# Designing a minibinder for cytokinin riboside 5'-monophosphate phosphoribohydrolase

The target is cytokinin riboside 5'-monophosphate phosphoribohydrolase.

Target sequence: MPKMQIMTDIEAKPFTVAVFCGSKPGKNPEYMKAASDLAHVFHREGWNLVYGGGTTGIMGEVSRTLVSLSGPHSVHGVIPSPLSEKEQENLTATSAESKLYGVHTVVPDMHTRKRMMAQESNAFIALPGGYGTAEELFEIVTWNQLGIHDLPIILLNVDGFWDGIVGWVQKAVEDQFVVGDCGGIIKVANSVEEVPKLIREYKPATGRFNLTWGKE

Starting binder sequence: MDELLNELERLFRRSGMDVDVFAIYEGLDVADEAAIREMRNAVGRLSPEDRKEFRRIWSQIMELEAQ

Here is the predicted structure of the unmutated complex.
């Protein structure tokens, strides 16, 4: 039964990649360019996007560009309920214009949002962003370290934006706060074109916790 | 059958993936969730052209299974 269904399942659920990124464009125009270029990579690879549902800055650029290339069903925005309630008071929230950024799901809280995004995803990419982007990145890194998932995590380091974080990981490895091969949980891409290869070649780090989390 | 499974392993290896297709195939026989997930991930990572080649080979495997 599973062998006969495998192709049908694969065609029904395209490879889906979560993107964490900022709601602002940032100062360097290369940040917005990387967002647009990444959407072109998604289109060429046949990947779907799952993201936080924002329409501004880097978030809006990656989602809007992929919708323009692959259609609105290629993008899934996951929006927590408090933001949806505010948007219901704004009549434009349900307009055809909202579909320029994909199909949206409203969830009751931030924990459900993160869980849904992770459950849908076959890989994770971080573009430039602020504290929220870094928080999302390190949560998924920690989940990998704990054995909750073994999926690729790619840090797209546009013009060295993430150099500080890369340096921090190296120091944490040197000072033995990150042990085994767990310094390699994050793979660093220096261009969007490196991302597909890094995902295809990704191997889980050794020395991670081998725990069972809610598996049935 | 073994030759078709070897073709799949060569396909994955050409794509930069080290996939134990024989072990996964056995797991699929017993609906092992880890094997199913592993196959989905490997196929999903293939380029569109290599997914087309996977589909061709898999169809041949399913024809053999259907005897």
């Amino acid at each position: 039964m599973p062998k006969m269904q495998i192709m049908t399942d694969i065609e029904a659920k395209p490879f889906t990649v979560a993107v964490f990124c900022g709601s602002k464009p940032g100062k360097n125009p290369e940040y917005m360019k990387a967002a647009s270029d990444l959407a072109h990579v998604f289109h060429r690879e046949g990947w779907n996007l799952v993201y936080g549902g924002g329409t501004t800055g880097i978030m809006g650029e990656v989602s809007r560009t992929l919708v323009s290339l692959s259609g609105p069903h290629s993008v899934h925005g996951v929006i927590p309920s408090p933001l949806s309630e505010k948007e219901q008071e704004n009549l434009t929230a349900t307009s055809a214009e909202s579909k320029l950024y994909g199909v949206h799901t409203v969830v009751p809280d931030m924990h459900t949002r993160k869980r849904m995004m992770a459950q849908e995803s076959n890989a994770f990419i971080a573009l430039p962003g602020g504290y929220g982007t870094a928080e999302e990145l390190f949560e998924i890194v920690t989940w990998n370290q704990l054995g909750i998932h073994d999926l690729p995590i790619i840090l797209l380091n546009v013009d060295g934006f993430w150099d500080g974080i890369v340096g921090w990981v190296q120091k944490a490895v040197e000072d033995q706060f990150v042990v085994g091969d767990c310094g390699g949980i994050i793979k660093v891409a220096n261009s969007v074109e490196e991302v597909p290869k890094l995902i295809r070649e990704y191997k889980p780090a050794t020395g991670r916790f081998n725990l069972t989390w809610g598996k049935e | 059958m073994d030759e078709l499974l070897n073709e799949l392993e060569r396909l994955f290896r050409r794509s930069g993936m080290d996939v134990d297709v024989f072990a996964i195939y056995e797991g699929l026989d017993v609906a092992d969730e880890a094997a199913i997930r592993e196959m989905r991930n490997a196929v999903g990572r293939l380029s569109p052209e290599d997914r087309k080649e996977f589909r061709r080979i898999w169809s041949q495997i399913m024809e053999l299974e259907a005897q």

All structures and binding effects here are computed rather than measured, so they may be mistaken.

## Aromatic side chains and their neighbours

Is I36V/W58Y likely to strengthen binding? No, it is probably neutral. The binder's smaller V36 still meets target P2. Binder Y58, like the tryptophan it replaces, lies against target K3, I6 and M7 and hydrogen bonds to the K3 backbone, which may explain the tie. The starting binder remains the parent sequence, the best so far and the basis for the next swaps.

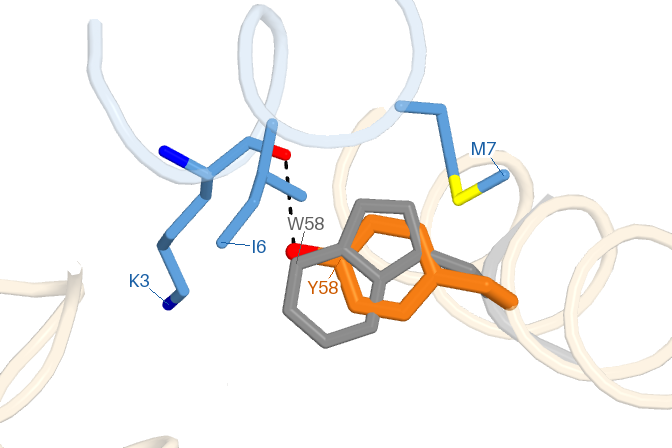
Binder swap W58Y beside target K3, I6 and M7, with the old side chain gray, the new one orange and target residues blue. Dashes in these pictures mark polar contacts in a single prediction; the text counts only contacts that most of the models share.

Is the R45F/E65Y version expected to bind better than the parent sequence? No, it is predicted to be a poorer binder and is set aside. In the parent, binder R45 rests against target F15, P152, I199 and R200, while binder E65 forms a salt bridge with target K3. The design cannot be placed reliably on the target, so what the new rings touch is unknown.

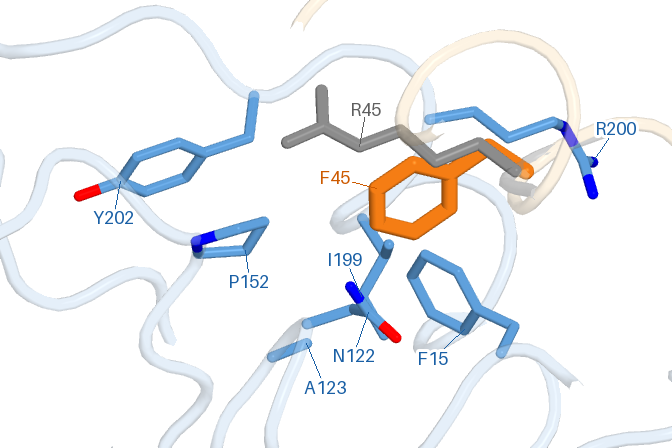
R45F laid onto the parent's pose, near target F15, P152, I199 and R200.

Does Y25W/W58F enhance predicted binding? Yes, greatly. Binder W25 keeps the tyrosine's contact with target K3 and adds M7. Binder F58 gives up target I6 and K3, including the backbone hydrogen bond, and sits against M4, M7, T8 and E11. The binder's L28 and M39 also reach target M7, suggesting that enclosing this nonpolar methionine pays off, though neither swap is tested alone. This design becomes the parent sequence.

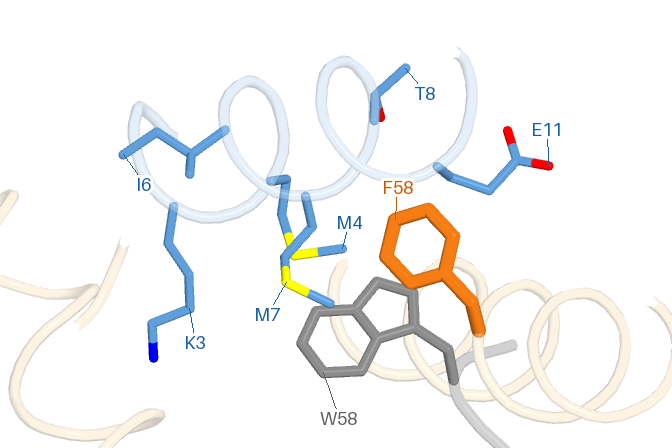
W58F among target K3, M4, I6, M7, T8 and E11.

## Around target M7, I10 and E11

Is N6D/M39L/R40Q likely to tighten binding? No, it probably weakens it, and the parent stays. Binder position 6 has no stable contact before or after, and Q40 keeps target I10 while adding K13. Binder L39 holds target I10 but loses M7, which binder F54 also loses. Branched leucine may lack the reach of methionine here.

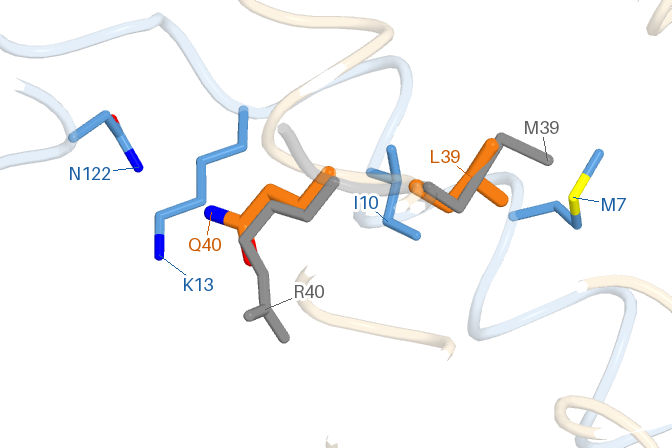
R40Q and M39L near target M7, I10 and K13.

Should M39L/F58W make a better binder than the parent sequence? No, it is predicted to be far poorer and is dropped. Binder L39 trades target M7 and I10 for I6. Binder W58 touches target K3 and M7, leaving M4, T8 and E11, while the binder's W25 and L28 both lose target M7. The cluster around that methionine appears to loosen.

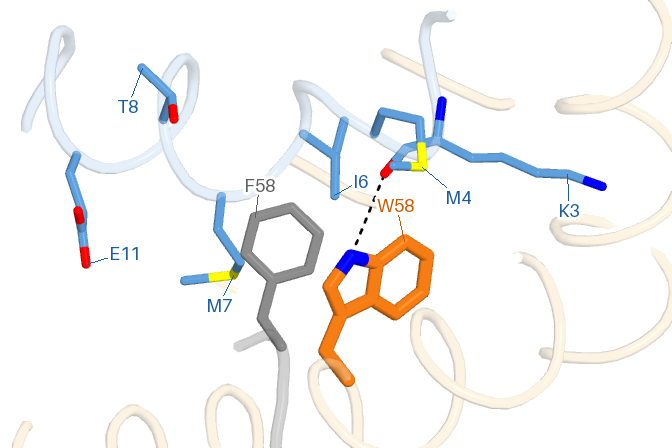
F58W beside target K3, M4, M7, T8 and E11.

Is modelled binding enhanced by R51M/E65V? No, it is sharply diminished, and neither swap is kept. In the parent, binder R51 only grazes target K13 and F15, and binder E65 lies against target M4. Both swaps replace a charge with a nonpolar group, but the design has no dependable bound arrangement, and these modest contacts do not explain so large a loss.

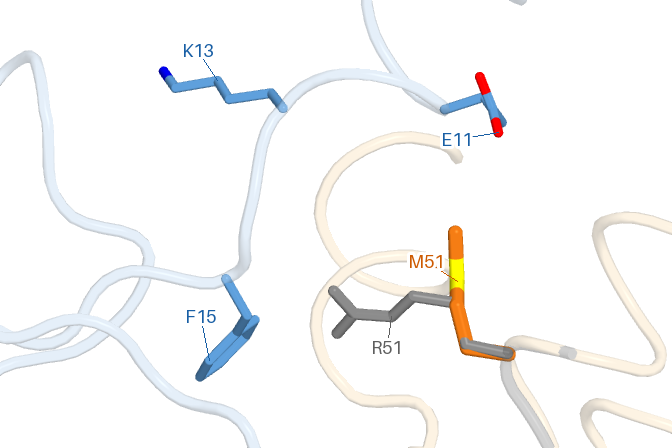
R51M near target E11, K13 and F15.

Is R40Q/F58W likely to strengthen binding? Yes, it probably does. Binder Q40 keeps target I10 and adds K13, perhaps because neutral glutamine suits a neighbouring lysine better than arginine does. Binder W58 leaves target M4 and T8, lies along M7, I10 and E11, and hydrogen bonds to the M7 backbone. Binder N41 gains a hydrogen bond to target N122.

Each swap appears earlier in a poorer design containing M39L, which casts suspicion on the leucine. R40Q/F58W is carried forward into the parent sequence.

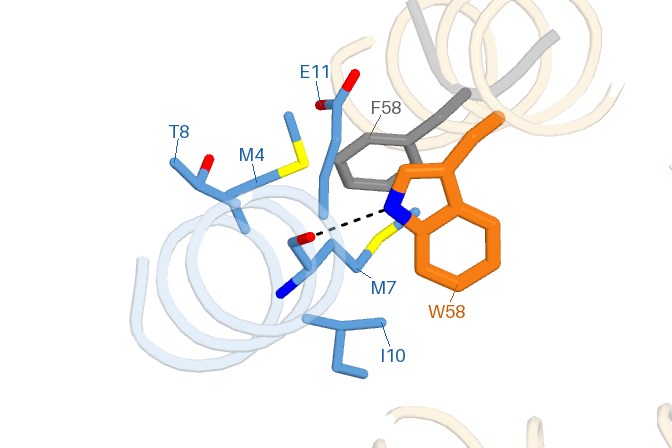
F58W with target M4, M7, T8, I10 and E11.

Would the F22H/M62K version be expected to outdo the parent sequence? No, they are predicted to be on par. Binder position 22 makes no lasting contact either way. Binder K62 keeps the methionine's contacts with target M4 and M7 and adds a salt bridge to E11. The cost of drawing charges out of water may offset that attraction. The parent is unchanged.

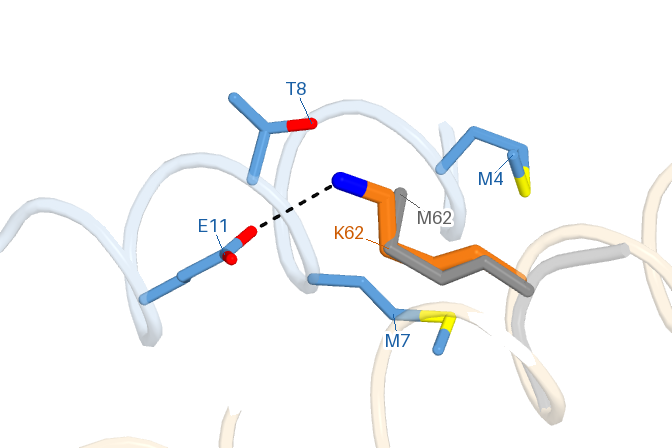
M62K beside target M4, M7, T8 and E11.

Does V30E/W58F/M62K enhance computed binding? Yes, it is enhanced. Binder F58 gives up target I10 and the backbone hydrogen bond but regains M4 and T8, while the binder's L28 and M39 return to target M7. Binder K62 leaves target M7, keeps M4 and pairs with E11. Neither valine nor glutamate at binder position 30 holds a steady contact.

The ring and the lysine may suit each other, but an indirect effect of E30 is also possible. All three swaps enter the parent sequence.

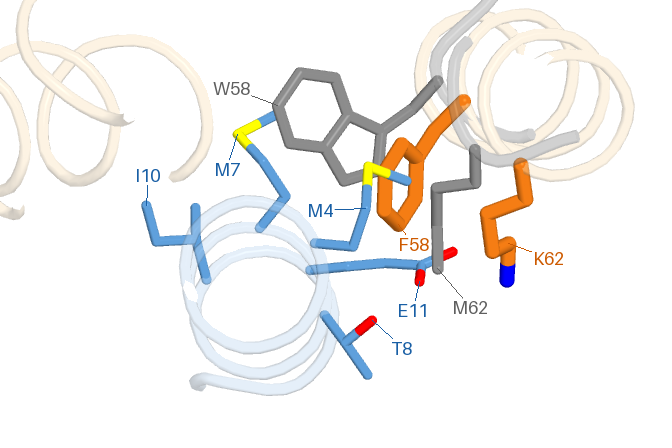
W58F and M62K against target M4, M7, T8, I10 and E11.

## Charges beside the nonpolar patch

Is L28D/R51Y likely to improve binding? No, it probably weakens it severely, so the parent stands. There, binder L28 lies against target K3 and M7, while binder R51 just brushes target K13. The design finds no trustworthy placement. Aspartate would plausibly be a poor neighbour for methionine, although R51 is also replaced in the much weaker R51M/E65V design, so either swap could be responsible.

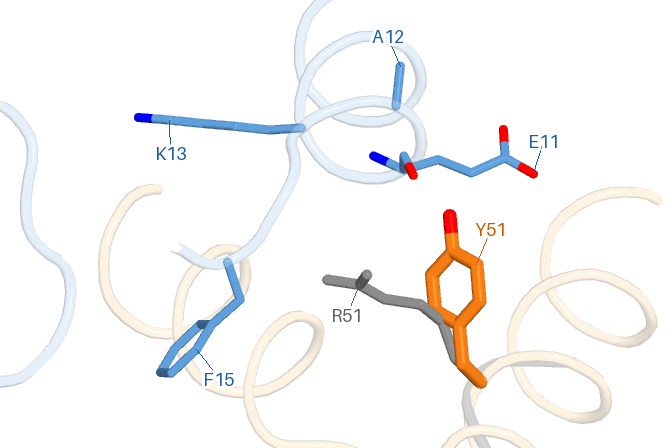
R51Y superimposed on the parent's pose, near target E11, A12, K13 and F15.

Is the R37K/I61S version predicted to be a better binder than the parent sequence? No, it comes out much poorer and is discarded. Binder K37 turns a glancing contact with target D150 into a salt bridge, and binder R55 gains one with target E11. However, the binder's small, polar S61 hardly reaches target M4, where isoleucine sits snugly. Binder K62 also loses target M4, and binder F58 loses target E11. The new charge pairs seem unable to repay the lost packing.

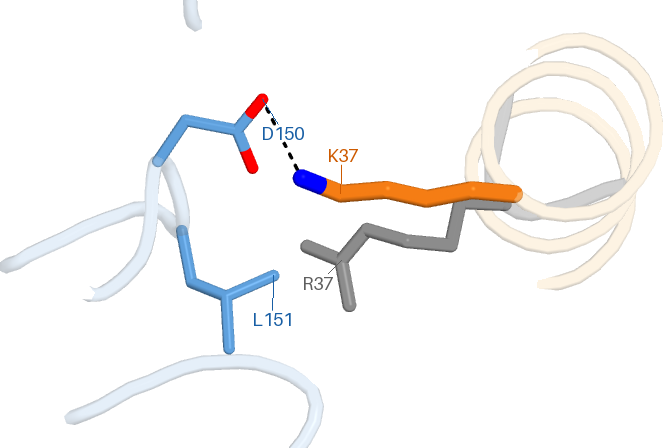
R37K next to target D150 and L151.

Is predicted binding enhanced by Q40D/R45K? No, it is diminished. Binder D40 keeps target I10 and K13 and adds a salt bridge to the latter. Binder K45 retains target F15, I199 and R200 and hydrogen bonds to the I199 backbone, but loses P152. Arginine's broad, flat tip may fit better, or a charge beside target I10 may be costly; the contacts do not settle it. The parent is retained.

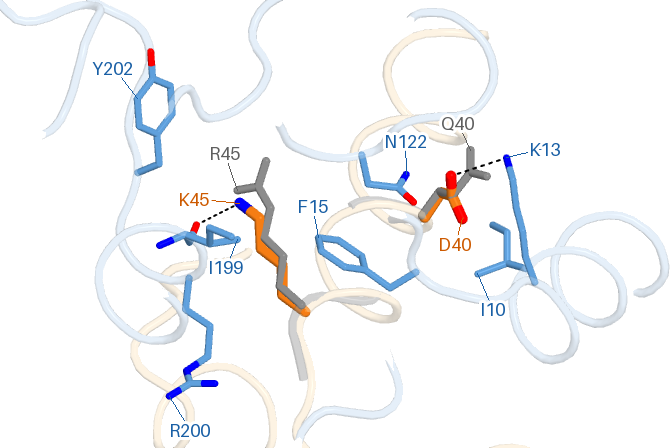
R45K and Q40D with target I10, K13, F15, I199 and R200.

## The binder's third helix

Is I36F/M39V likely to strengthen binding? No, it probably weakens it greatly, and it goes no further. In the parent, binder I36 touches target I6, and binder M39 spans target M7 and I10. The design's position on the target is uncertain. Phenylalanine might crowd its site, and valine might be too short to replace methionine.

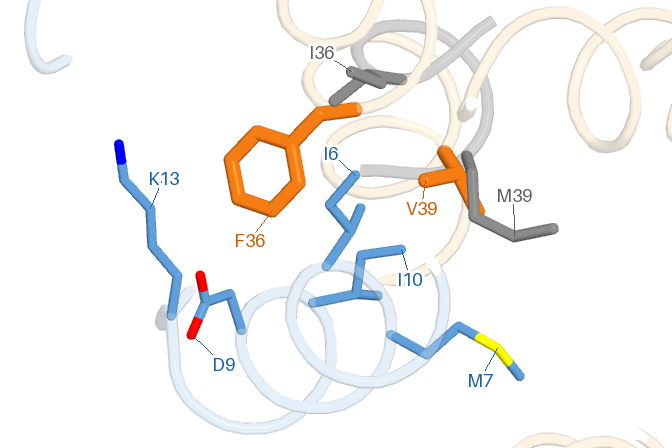
I36F and M39V near target I6, M7 and I10.

Should the M17D/M39L version bind better than the parent sequence? No, it is predicted to bind far worse, so the parent stays. Binder M17, in a loop, only skims target R200, whereas binder M39 rests on target M7 and I10. No reliable complex emerges for the design. The result fits the other losses involving M39L, though the new loop charge may contribute.

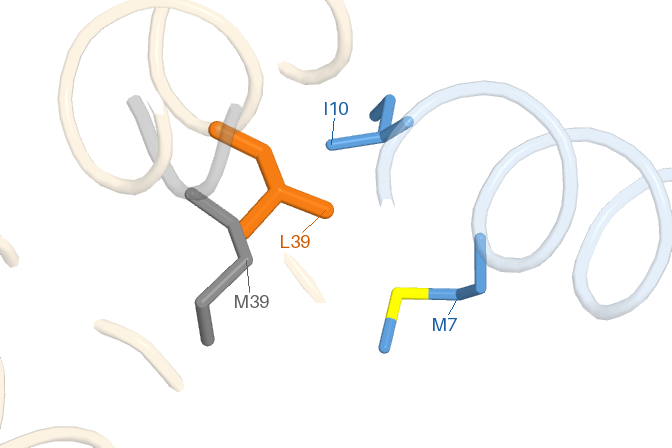
M39L beside target M7 and I10.

Does A31K/M39Y/E65F enhance modelled binding? No, it falls steeply, and the swaps are left behind. Binder K31, like the alanine, makes only faint contact, and F65 stays on target M4. Binder Y39 keeps target M7 and I10 and adds a hydrogen bond to the M7 backbone. Yet the binder's V43, F54 and R55 lose target I10, M7 and E11, respectively. The bulky tyrosine may hold its neighbours away.

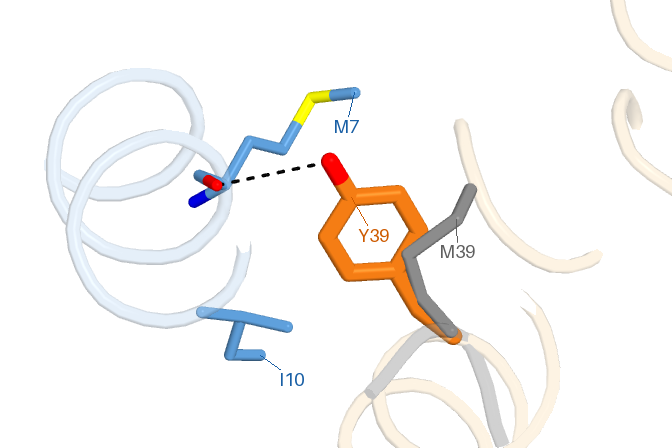
M39Y against target M7 and I10.

## The binder's fourth helix

Is R37Q/E65R likely to tighten binding? No, it probably weakens it considerably and is not kept. Binder Q37 loses the arginine's light touch on target D150. Binder R65 extends beyond target M4 to M1 and K3 and hydrogen bonds to the P2 backbone. Meanwhile, binder D29 loses its salt bridge to target K3, and the binder's W25 and L28 lose target K3 and M7, respectively. The added positive charge may displace the target's N-terminus.

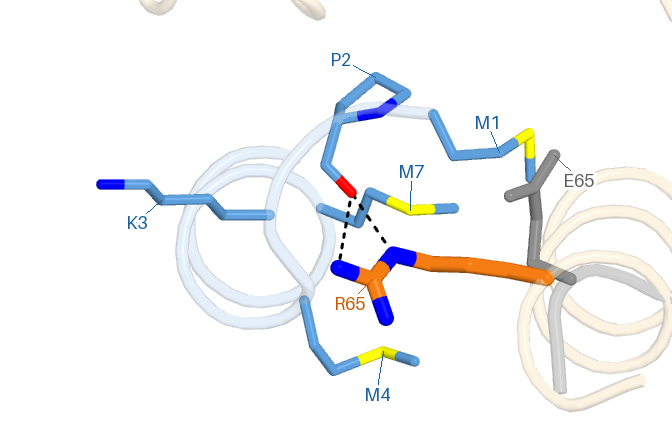
E65R with target M1, P2, K3, M4 and M7.

Is the R55M/F58Y version expected to be a better binder than the parent sequence? No, it is predicted to be far poorer, and the parent stands. There, binder R55 lies against target E11, and binder F58 against target M4, M7, T8 and E11. The design cannot be positioned with confidence. Because Y58 is tolerated in I36V/W58Y, any penalty for its hydroxyl would depend on its surroundings. Losing a positive charge near target E11 is another possible cause.

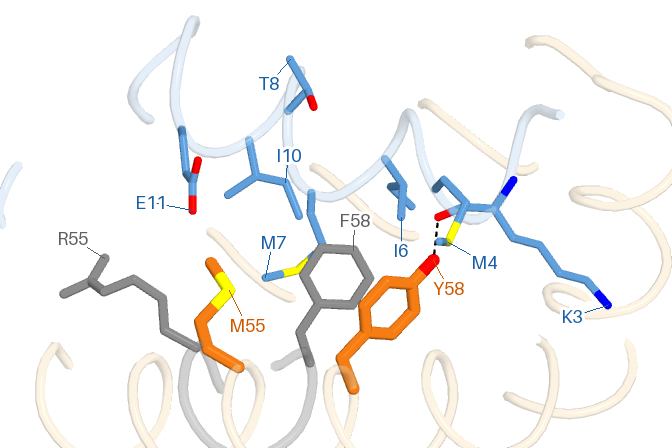
F58Y and R55M near target M4, M7, T8 and E11.

## What this target wants from a binder

The best design overall carries Y25W/V30E/R40Q/W58F/M62K. It is predicted to bind far better than the starting sequence, and its interface is modelled with confidence.

Final binder sequence: MDELLNELERLFRRSGMDVDVFAIWEGLDEADEAAIREMQNAVGRLSPEDRKEFRRIFSQIKELEAQ

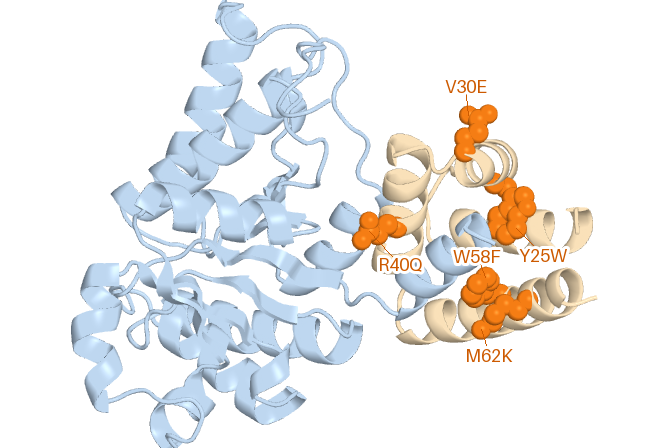
The whole final complex, with the target pale blue, the binder pale orange and side chains that differ from the start as orange spheres.

The predictions favour a fitted nonpolar surface around target M4, I6, M7 and I10. The binder's W25, L28, M39, F54 and F58 surround target M7, while its I61, I36 and V43 cover target M4, I6 and I10, respectively. Aromatic rings suit binder positions 25 and 58, with the preferred ring at 58 depending on accompanying swaps. Flexible methionine looks best at binder position 39: every design replacing it fares worse, although none changes it alone.

Around this core, the favoured design pairs binder D29 with target K3 and binder K62 with target E11. It places the binder's neutral Q40 beside target I10 and K13, and its long R45 against target F15, P152, I199 and R200. It also keeps the binder's charged R37, R51, R55 and E65, whose replacements occur only in poorer designs.

The predictions argue against small polar side chains at binder positions 28 and 61, and against branched or aromatic ones at 39, though this evidence comes from combined swaps. They also discourage gaining a salt bridge or hydrogen bond at the expense of packing around the target's N-terminal helix.